Mutations in a minibinder designed against peptide-methionine (R)-S-oxide reductase

The target was peptide-methionine (R)-S-oxide reductase.

Target sequence: MSGKDQVMDQEAARRSEEEWRHCLLPQAYRVLREHGTERPGSSPLNGEKRAGTYHCAGCGAPLFDSVTKFESGTGWPSFFRPVEGAVATTTDRAHGMVRTEVHCASCHGHLGHVFPDGPPPTGMRFCMNGVALRFEPAPDQPAG

Starting binder sequence: QTWKEKRAEDKKALAQMQKLVREEKRLERLLEKDPKNPKIIKQYLKNQEKIDKLQEYMKLTFGN

Computed backbone of the complex, before any changes:
Amino acid sequence: MSGKDQVMDQEAARRSEEEWRHCLLPQAYRVLREHGTERPGSSPLNGEKRAGTYHCAGCGAPLFDSVTKFESGTGWPSFFRPVEGAVATTTDRAHGMVRTEVHCASCHGHLGHVFPDGPPPTGMRFCMNGVALRFEPAPDQPAG
Amino acid sequence: QTWKEKRAEDKKALAQMQKLVREEKRLERLLEKDPKNPKIIKQYLKNQEKIDKLQEYMKLTFGN
């Protein structure tokens, strides 16, 4: 058990919606808990190029490594592969369409949708709301 | 023939969203100076309607 991750994931999994409403910024709550969608182009993470890890903004679980991030042209942060086991999916039939909804496996917060129109090696595009993510930059590395 | 070539319409829609967002910011600055100006409020609300419609299109088409 890693001390740096365990308490946060455990406490987040037990939060009530009232607790979530108080601990999340309103736009993050609307996305993570109410299945909202942020405006395309609005996230500063669209332009984030640094090496690092994208965590769930709700529970802190690591969701995506920066090495899987790519420019999709859609205006939403996009990744071709999640951290293993970090996300789960549900069939979304809203709006007369069938899409694959993606949520955090730890706290069940809504993140976005995944599509089979992405780049190699997976061919997948995980299209994520930036307000549902928190970026942690990697430490600087010495010149090798 | 690449995944990038499938994205041309998405890029066009995003460019239009960016244009509407720039106009939104211009109108917001005008409202800071004159918050009750009914002409500026009307322009702002009309621009918001365009943003809402385009966002819905983008969500349903390639979306999130």

All structures and binding effects described here were computed, not measured.

Mutant 1, p.Met17Ala/p.Glu24Arg, altered the binder's first helix, where Met17 lay against target Arg39 and Pro40 and Glu24 formed a salt bridge with Arg39. Predicted binding was far weaker than for the starting design, and no reliable pose emerged. Removing nonpolar bulk and placing a positive charge near the target arginine could each have contributed.

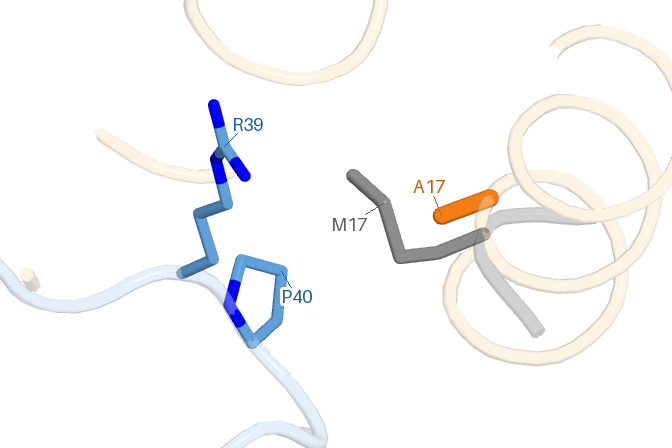
The p.Met17Ala site with target Arg39 and Pro40, showing the old side chain in gray, the new one in orange and target residues in blue. Throughout, dashed lines are the polar contacts of just the one model drawn; the text goes by what most predictions agree on, which may be fewer bonds.

Mutant 2, p.Asn64Leu, replaced the binder's C-terminal residue. Asn64 had nestled against target Thr37, Trp76 and Cys127, hydrogen bonding to Asn129, to the Cys127 backbone and, through its own backbone, to Thr37. The modelled interaction got weaker, and the binder's placement was uncertain. Leucine is similar in size but has no polar side-chain atoms, which suggested that the hydrogen bonds mattered.

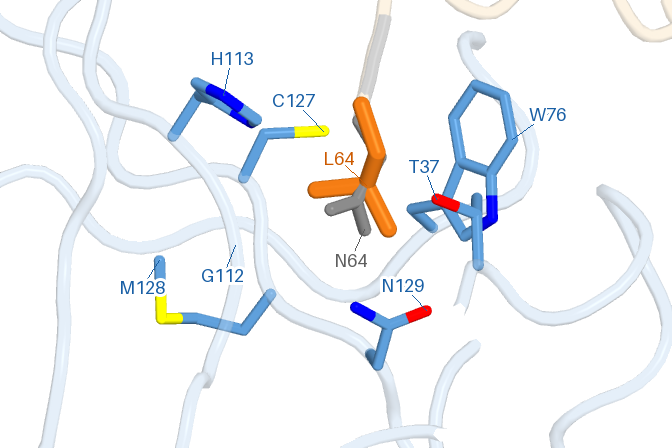
The p.Asn64Leu site with target Thr37, Trp76, Cys127 and Asn129.

Mutant 3, p.Asn64Trp, put an indole in place of the same hydrogen-bonding amide. This was predicted to be strongly deleterious. No dependable pose was found, but the ring was probably too large for the space the asparagine had occupied.

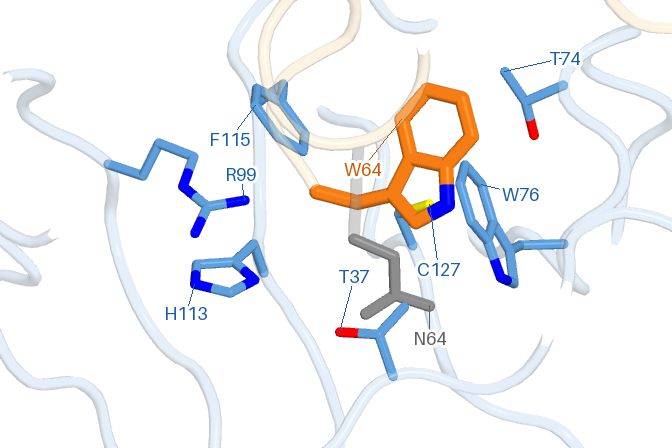
The p.Asn64Trp mutant laid onto the earlier pose, with target Thr37, Trp76 and Cys127.

Mutant 4, p.Asn64Tyr, exchanged that amide for a phenol. Predicted binding was again much weaker, with no trustworthy pose. A hydroxyl at the far end of a rigid ring presumably could not reproduce the short-reach hydrogen bonds of asparagine.

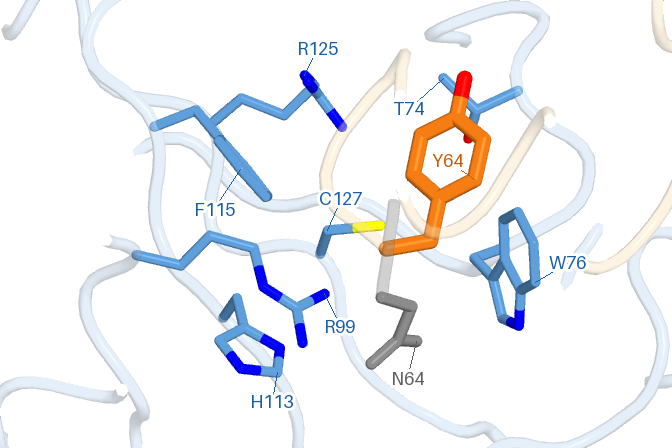
The p.Asn64Tyr site with target Trp76, Arg99, His113 and Phe115.

Mutant 5, p.Trp3His/p.Asn64Trp, combined the terminal tryptophan with a change to binder Trp3, which had rested on target Phe70, Gly118 and Pro119. The pair was predicted to impair binding severely and left the pose unresolved. Because p.Asn64Trp had done the same alone, the effect of His3 could not be judged.

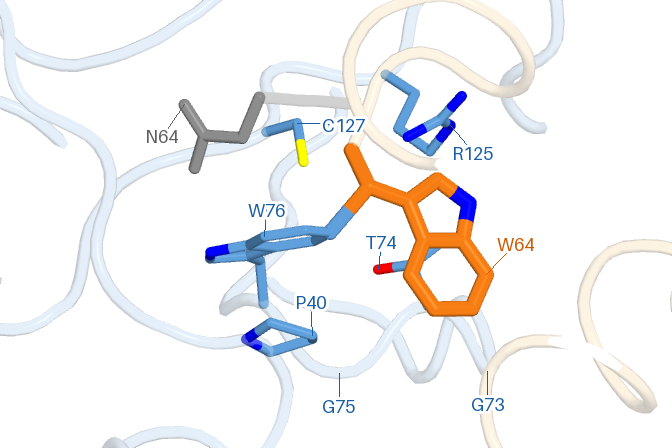
The p.Asn64Trp site in mutant 5, with target Thr74, Trp76, Arg125 and Cys127.

Mutant 6, p.Arg7Gln/p.Lys59Met, changed a residue in each binder helix. Arg7 had only grazed target Ser72, and the backbone of Lys59 had hydrogen bonded to target Arg99. The modelled interaction got much stronger, and this mutant replaced the starting design as the running best. Gln7 packed against Ser72 and hydrogen bonded to the backbone of target Glu71, while Met59 lay against target His95. Besides adding these contacts, losing positive charge may have suited a surface bearing Arg99 and Arg125. Neither mutation could be credited separately.

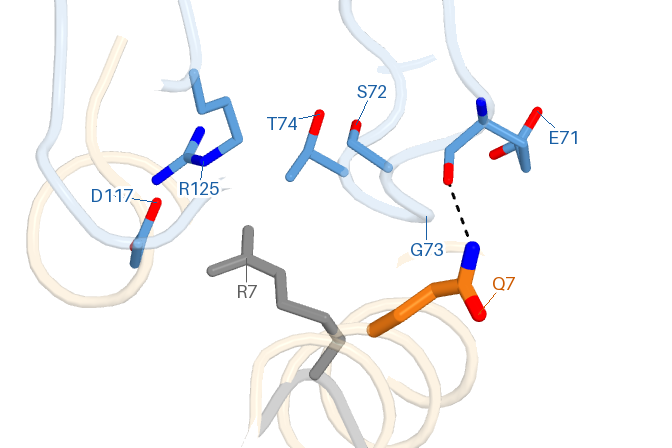
The p.Arg7Gln site with target Glu71 and Ser72.

Mutant 7 added p.Asp10Asn/p.Asn64Ser. Binder Asp10 had touched target Thr74, and Asn64 still sat among Thr37, Trp76, Cys127 and Asn129. The combination was predicted to be beneficial and became the running best. Asn10 hydrogen bonded to the target's Ser72 backbone and contacted Gly73 and Thr74. Ser64 left Thr37 but kept the other partners, reached target Met128 and made a backbone hydrogen bond to His113. Binder Met58 and Met59 gained packing on target Trp76 and Thr37, respectively, and binder Lys6 no longer lay close to the like-charged target Arg125. An amide can donate a hydrogen bond to a backbone carbonyl where a carboxylate cannot, and serine kept the terminus small and polar, so either change could have helped.

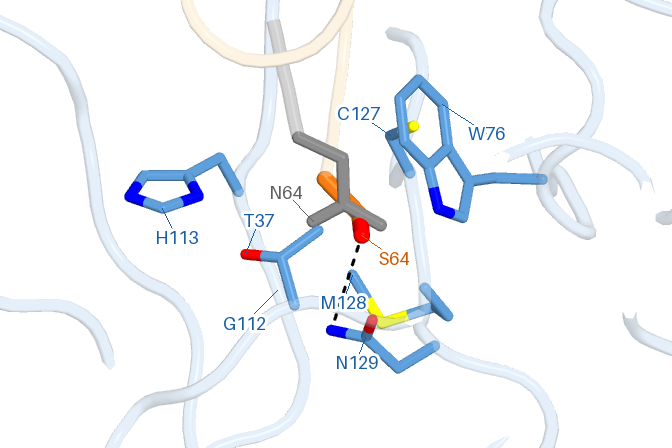
The p.Asn64Ser site with target Trp76, His113, Cys127, Met128 and Asn129.

Mutant 8, p.Gln55Ala/p.Ser64Asn, shortened binder Gln55, which lay on target Arg39 and Pro40, and restored asparagine in the terminal site beside target Trp76 and Cys127. The pair was predicted to be neutral and was not retained. Ala55 touched only Pro40, Asn64 recovered its contacts with target Thr37, and the backbone of binder Gly63 gained hydrogen bonds to target Arg99 and His113, while some packing was lost elsewhere. Unless opposing effects cancelled, Gln55 contributed little and either small polar residue served at position 64.

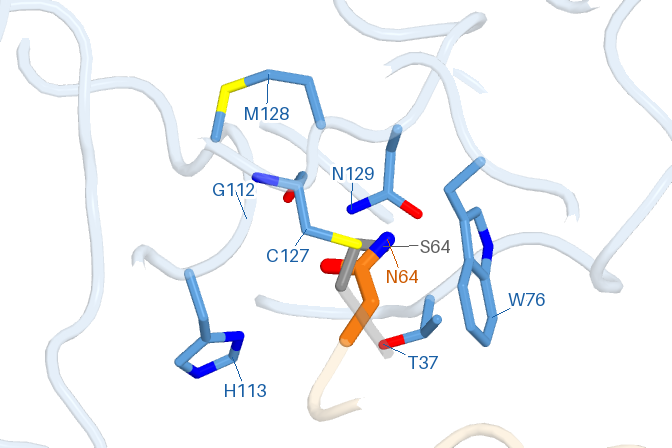
The p.Ser64Asn site in mutant 8, with target Thr37, Trp76, Cys127 and Asn129.

Mutant 9, p.Gly63Ala, added a methyl group in the binder's terminal loop, where glycine had lightly brushed target Trp76, Arg99, His113, Phe115 and Cys127. Predicted binding was weaker. Ala63 packed on target Met97, Arg99 and Phe115, but the adjacent Ser64 lost its hold on Trp76, Cys127 and Asn129. Glycine's small size or backbone freedom probably allowed the terminal residue to seat itself.

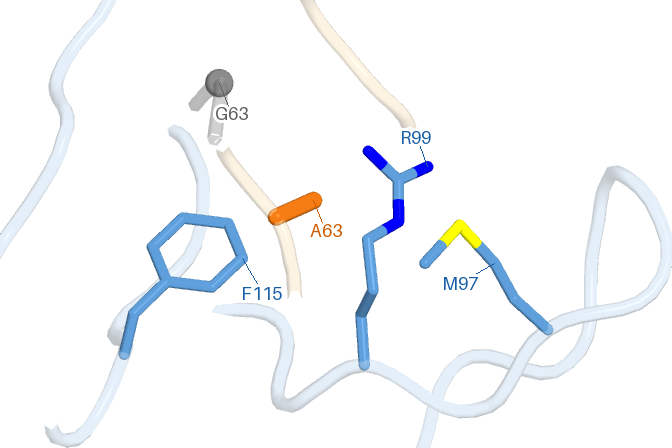
The p.Gly63Ala site, with the old binder laid onto the new pose, beside target Met97, Arg99 and Phe115.

Mutant 10, p.Gln55Asn, shortened the binder amide lying on target Arg39 and Pro40. The modelled interaction was essentially unchanged, and the running best stood. Asn55 scarcely reached either residue, again suggesting that the glutamine's packing had been worth little.

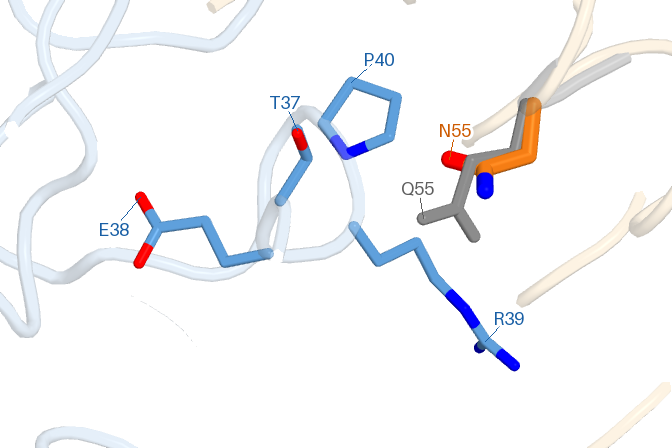
The p.Gln55Asn site with target Arg39 and Pro40.

Mutant 11 carried p.Leu14Arg/p.Ser64Asn. Binder Leu14 had covered target Thr74 and Gly75, and Ser64 had hydrogen bonded to target His113 and Asn129. These mutations were predicted to impair binding greatly. Arg14 formed a salt bridge with target Glu71 but left Thr74, Asn64 made no bond to Asn129, and binder Met58 lost its packing on target Trp76. Since Asn64 had been tolerated in mutant 8, the likelier cause was a long, charged side chain at a nonpolar contact, despite the salt bridge.

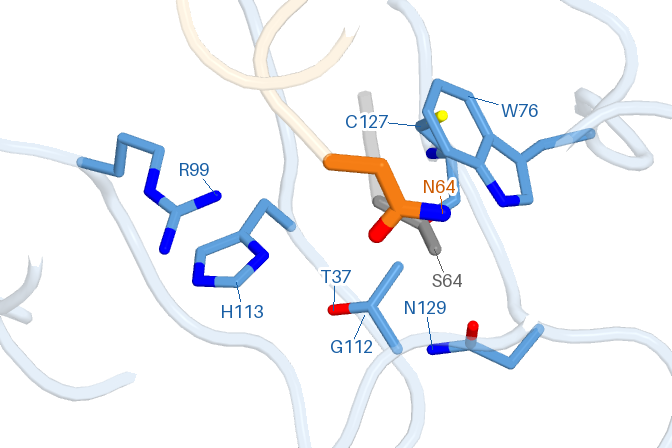
The p.Ser64Asn site in mutant 11, with target Thr37, Trp76, Arg99 and Cys127.

Mutant 12, p.Gln48Leu/p.Ile51Met, altered the binder's second helix, where Ile51 packed against target Arg39 and Gln48 just reached it. The result was predicted to be deleterious. Leu48 made no lasting target contact and Met51 only skimmed Arg39. Weaker packing along the arginine was a possible cause, though the mutations were not separated.

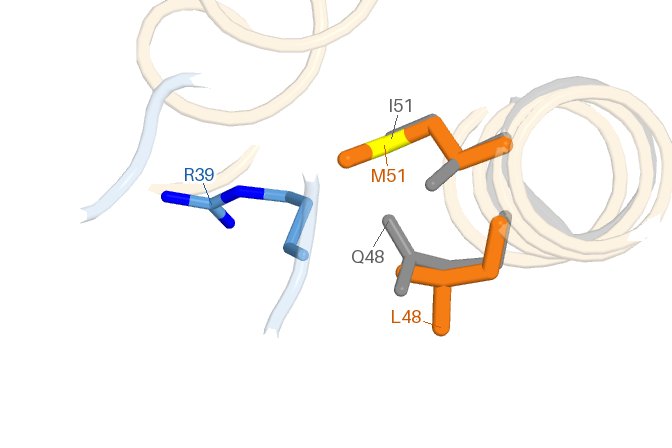
The p.Gln48Leu/p.Ile51Met sites with target Arg39.

Mutant 13, p.Gln55Tyr/p.Phe62Trp, enlarged the binder residue over target Arg39 and Pro40 together with Phe62, which packed on target Thr74 and Trp76 and made a backbone hydrogen bond to Arg125. The modelled interaction got far weaker. Tyr55 reached no new partners, and Trp62 kept Thr74 and Arg125 but lost Trp76. The indole may have fitted poorly, although the tyrosine could also have been responsible.

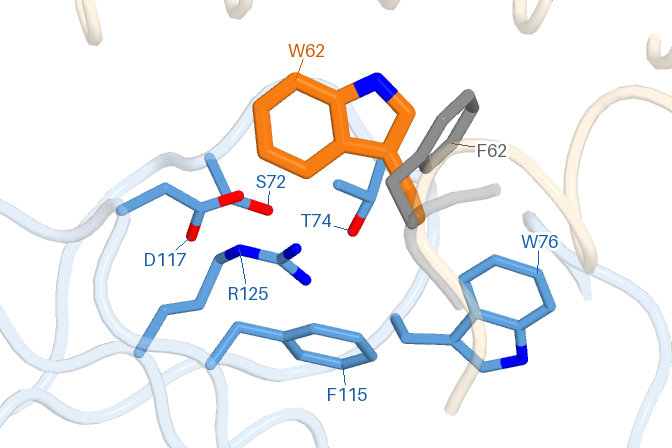
The p.Phe62Trp site with target Thr74, Trp76 and Arg125.

Mutant 14, p.Gln55Phe, placed a phenyl ring where the binder's glutamine met target Arg39 and Pro40. It was predicted to improve binding and became the running best. Phe55 spread across target Thr37, Glu38, Arg39, Pro40 and Trp76, and binder Leu14 now also touched Pro40. The broad nonpolar ring apparently covered a patch that glutamine had underused. Tyrosine had not made these extra contacts, perhaps because of its hydroxyl or the accompanying Trp62.

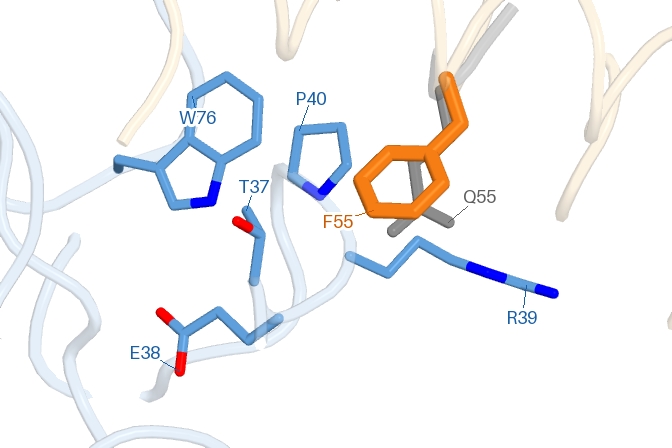
The p.Gln55Phe site with target Thr37, Glu38, Arg39, Pro40 and Trp76.

Mutant 15, p.Ser64Met, replaced the terminal serine, which in the running best hydrogen bonded to target Trp76, Asn129 and, through its backbone, His113. Predicted binding was weaker. Met64 packed on target Thr37, Trp76, Gly112, Cys127 and Asn129, and its backbone bonded to Thr37, but the serine's hydrogen bonds were gone, as was the backbone bond from binder Met59 to target Arg99. As with leucine, nonpolar bulk seemed a poor substitute for polar contacts.

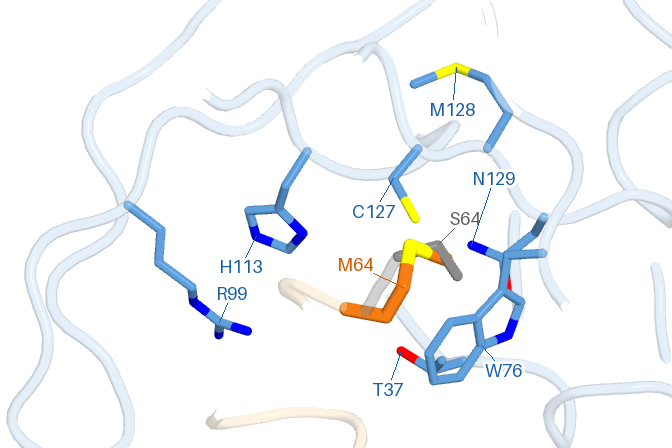
The p.Ser64Met site with target Thr37, Trp76, Cys127 and Asn129.

Mutant 16, p.Phe62Met/p.Ser64Glu, changed both the binder ring on target Thr74 and Trp76 and the serine bonded to Trp76 and Asn129. The pair was predicted to impair binding. Glu64 hydrogen bonded to target Thr37, His110 and Asn129, but Met62, like Trp62 before it, lost contact with Trp76. That loss, or the cost of enclosing a charged side chain, may have outweighed the new bonds.

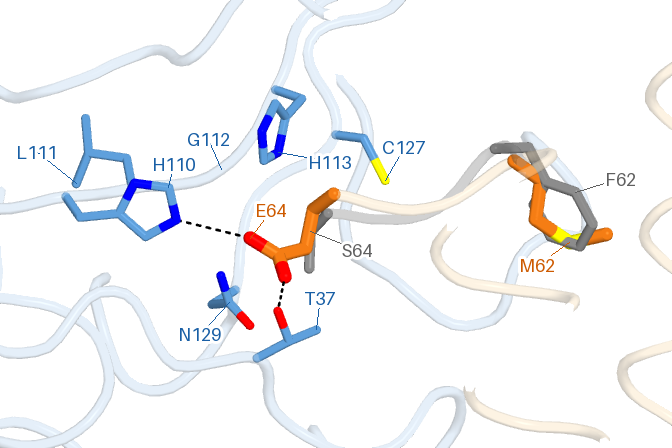
The p.Phe62Met/p.Ser64Glu sites with target Thr37, His110, His113 and Asn129.

Mutant 17, p.Phe55Leu/p.Ser64Leu, replaced the binder ring covering target Thr37 to Pro40 and Trp76, along with the hydrogen-bonding terminal serine. This was predicted to be highly deleterious. Leu55 retained only Pro40, Leu64 packed on Thr37, Trp76 and Cys127 without bonding to target Asn129, and binder Met58 came away from Trp76. In light of mutants 2 and 14, both mutations probably contributed.

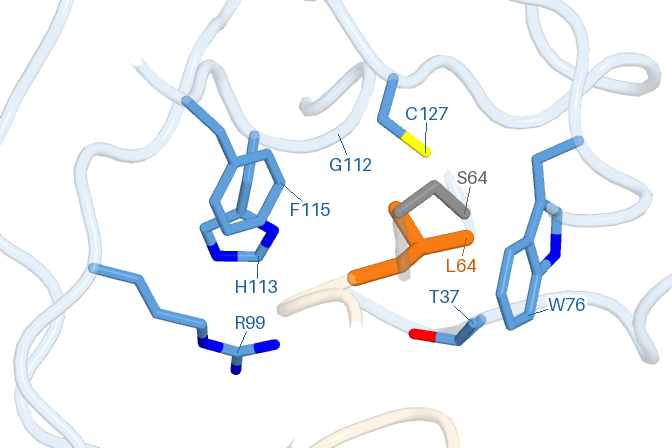
The p.Ser64Leu site with target Thr37, Trp76, Arg99 and Cys127.

Mutant 18 carried p.Gln7Thr/p.Leu14Ile. Binder Gln7 had hydrogen bonded to the target's Glu71 backbone, and Leu14 had touched target Pro40, Thr74 and Gly75. The modelled interaction got weaker. Thr7 bonded to the backbone of target Ser72 instead, Ile14 lost Thr74, and binder Lys6 lost contact with target Asp117. Both new residues are beta-branched, which may have limited their reach and suited the helix less well.

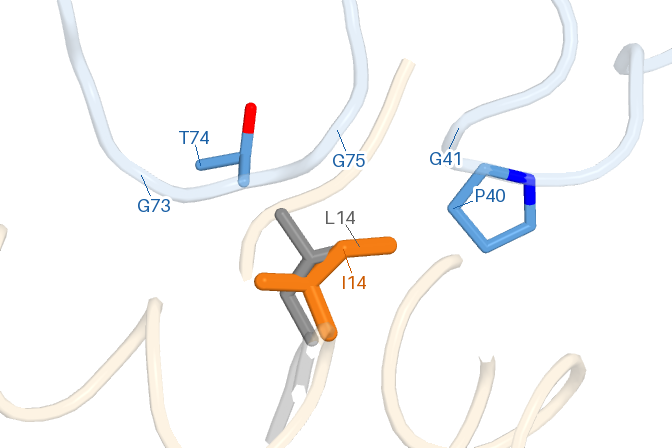
The p.Leu14Ile site with target Pro40, Thr74 and Gly75.

The best design overall was mutant 14, carrying p.Arg7Gln/p.Asp10Asn/p.Gln55Phe/p.Lys59Met/p.Asn64Ser. It had a confidently modelled interface, and its predicted binding was far stronger than that of the starting design.

Final binder sequence: QTWKEKQAENKKALAQMQKLVREEKRLERLLEKDPKNPKIIKQYLKNQEKIDKLFEYMMLTFGS

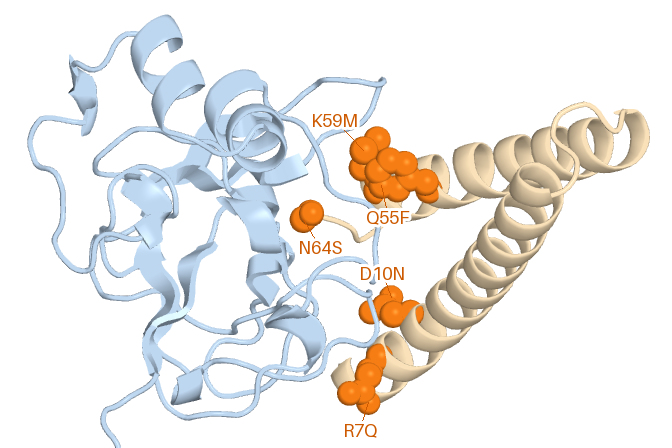
The final complex, with the target in pale blue, the binder in pale orange and side chains that differ from the start as orange spheres.

Overall, the predictions favored nonpolar cover of target Pro40, Thr74 and Trp76 by binder Leu14, Phe55, Met58 and Phe62, with the gain from Phe55 shown by a single mutation. At the C terminus they favored Gly63 followed by a small polar residue, serine or asparagine, able to hydrogen bond to target Asn129. Neutral amides at binder positions 7 and 10, bonding to the target backbone at Glu71 and Ser72, and methionine at 59 were also favored, though only as parts of paired mutations. Binder Trp3 on target Phe70 and Pro119, Met17 on Pro40 and the Glu24 salt bridge to Arg39 persisted but were never tested alone. The predictions disfavored alanine at 63 and aromatic or larger nonpolar residues at 64 and, less certainly, replacement of Leu14, Ile51 or Phe62 or a positive charge facing target Arg39.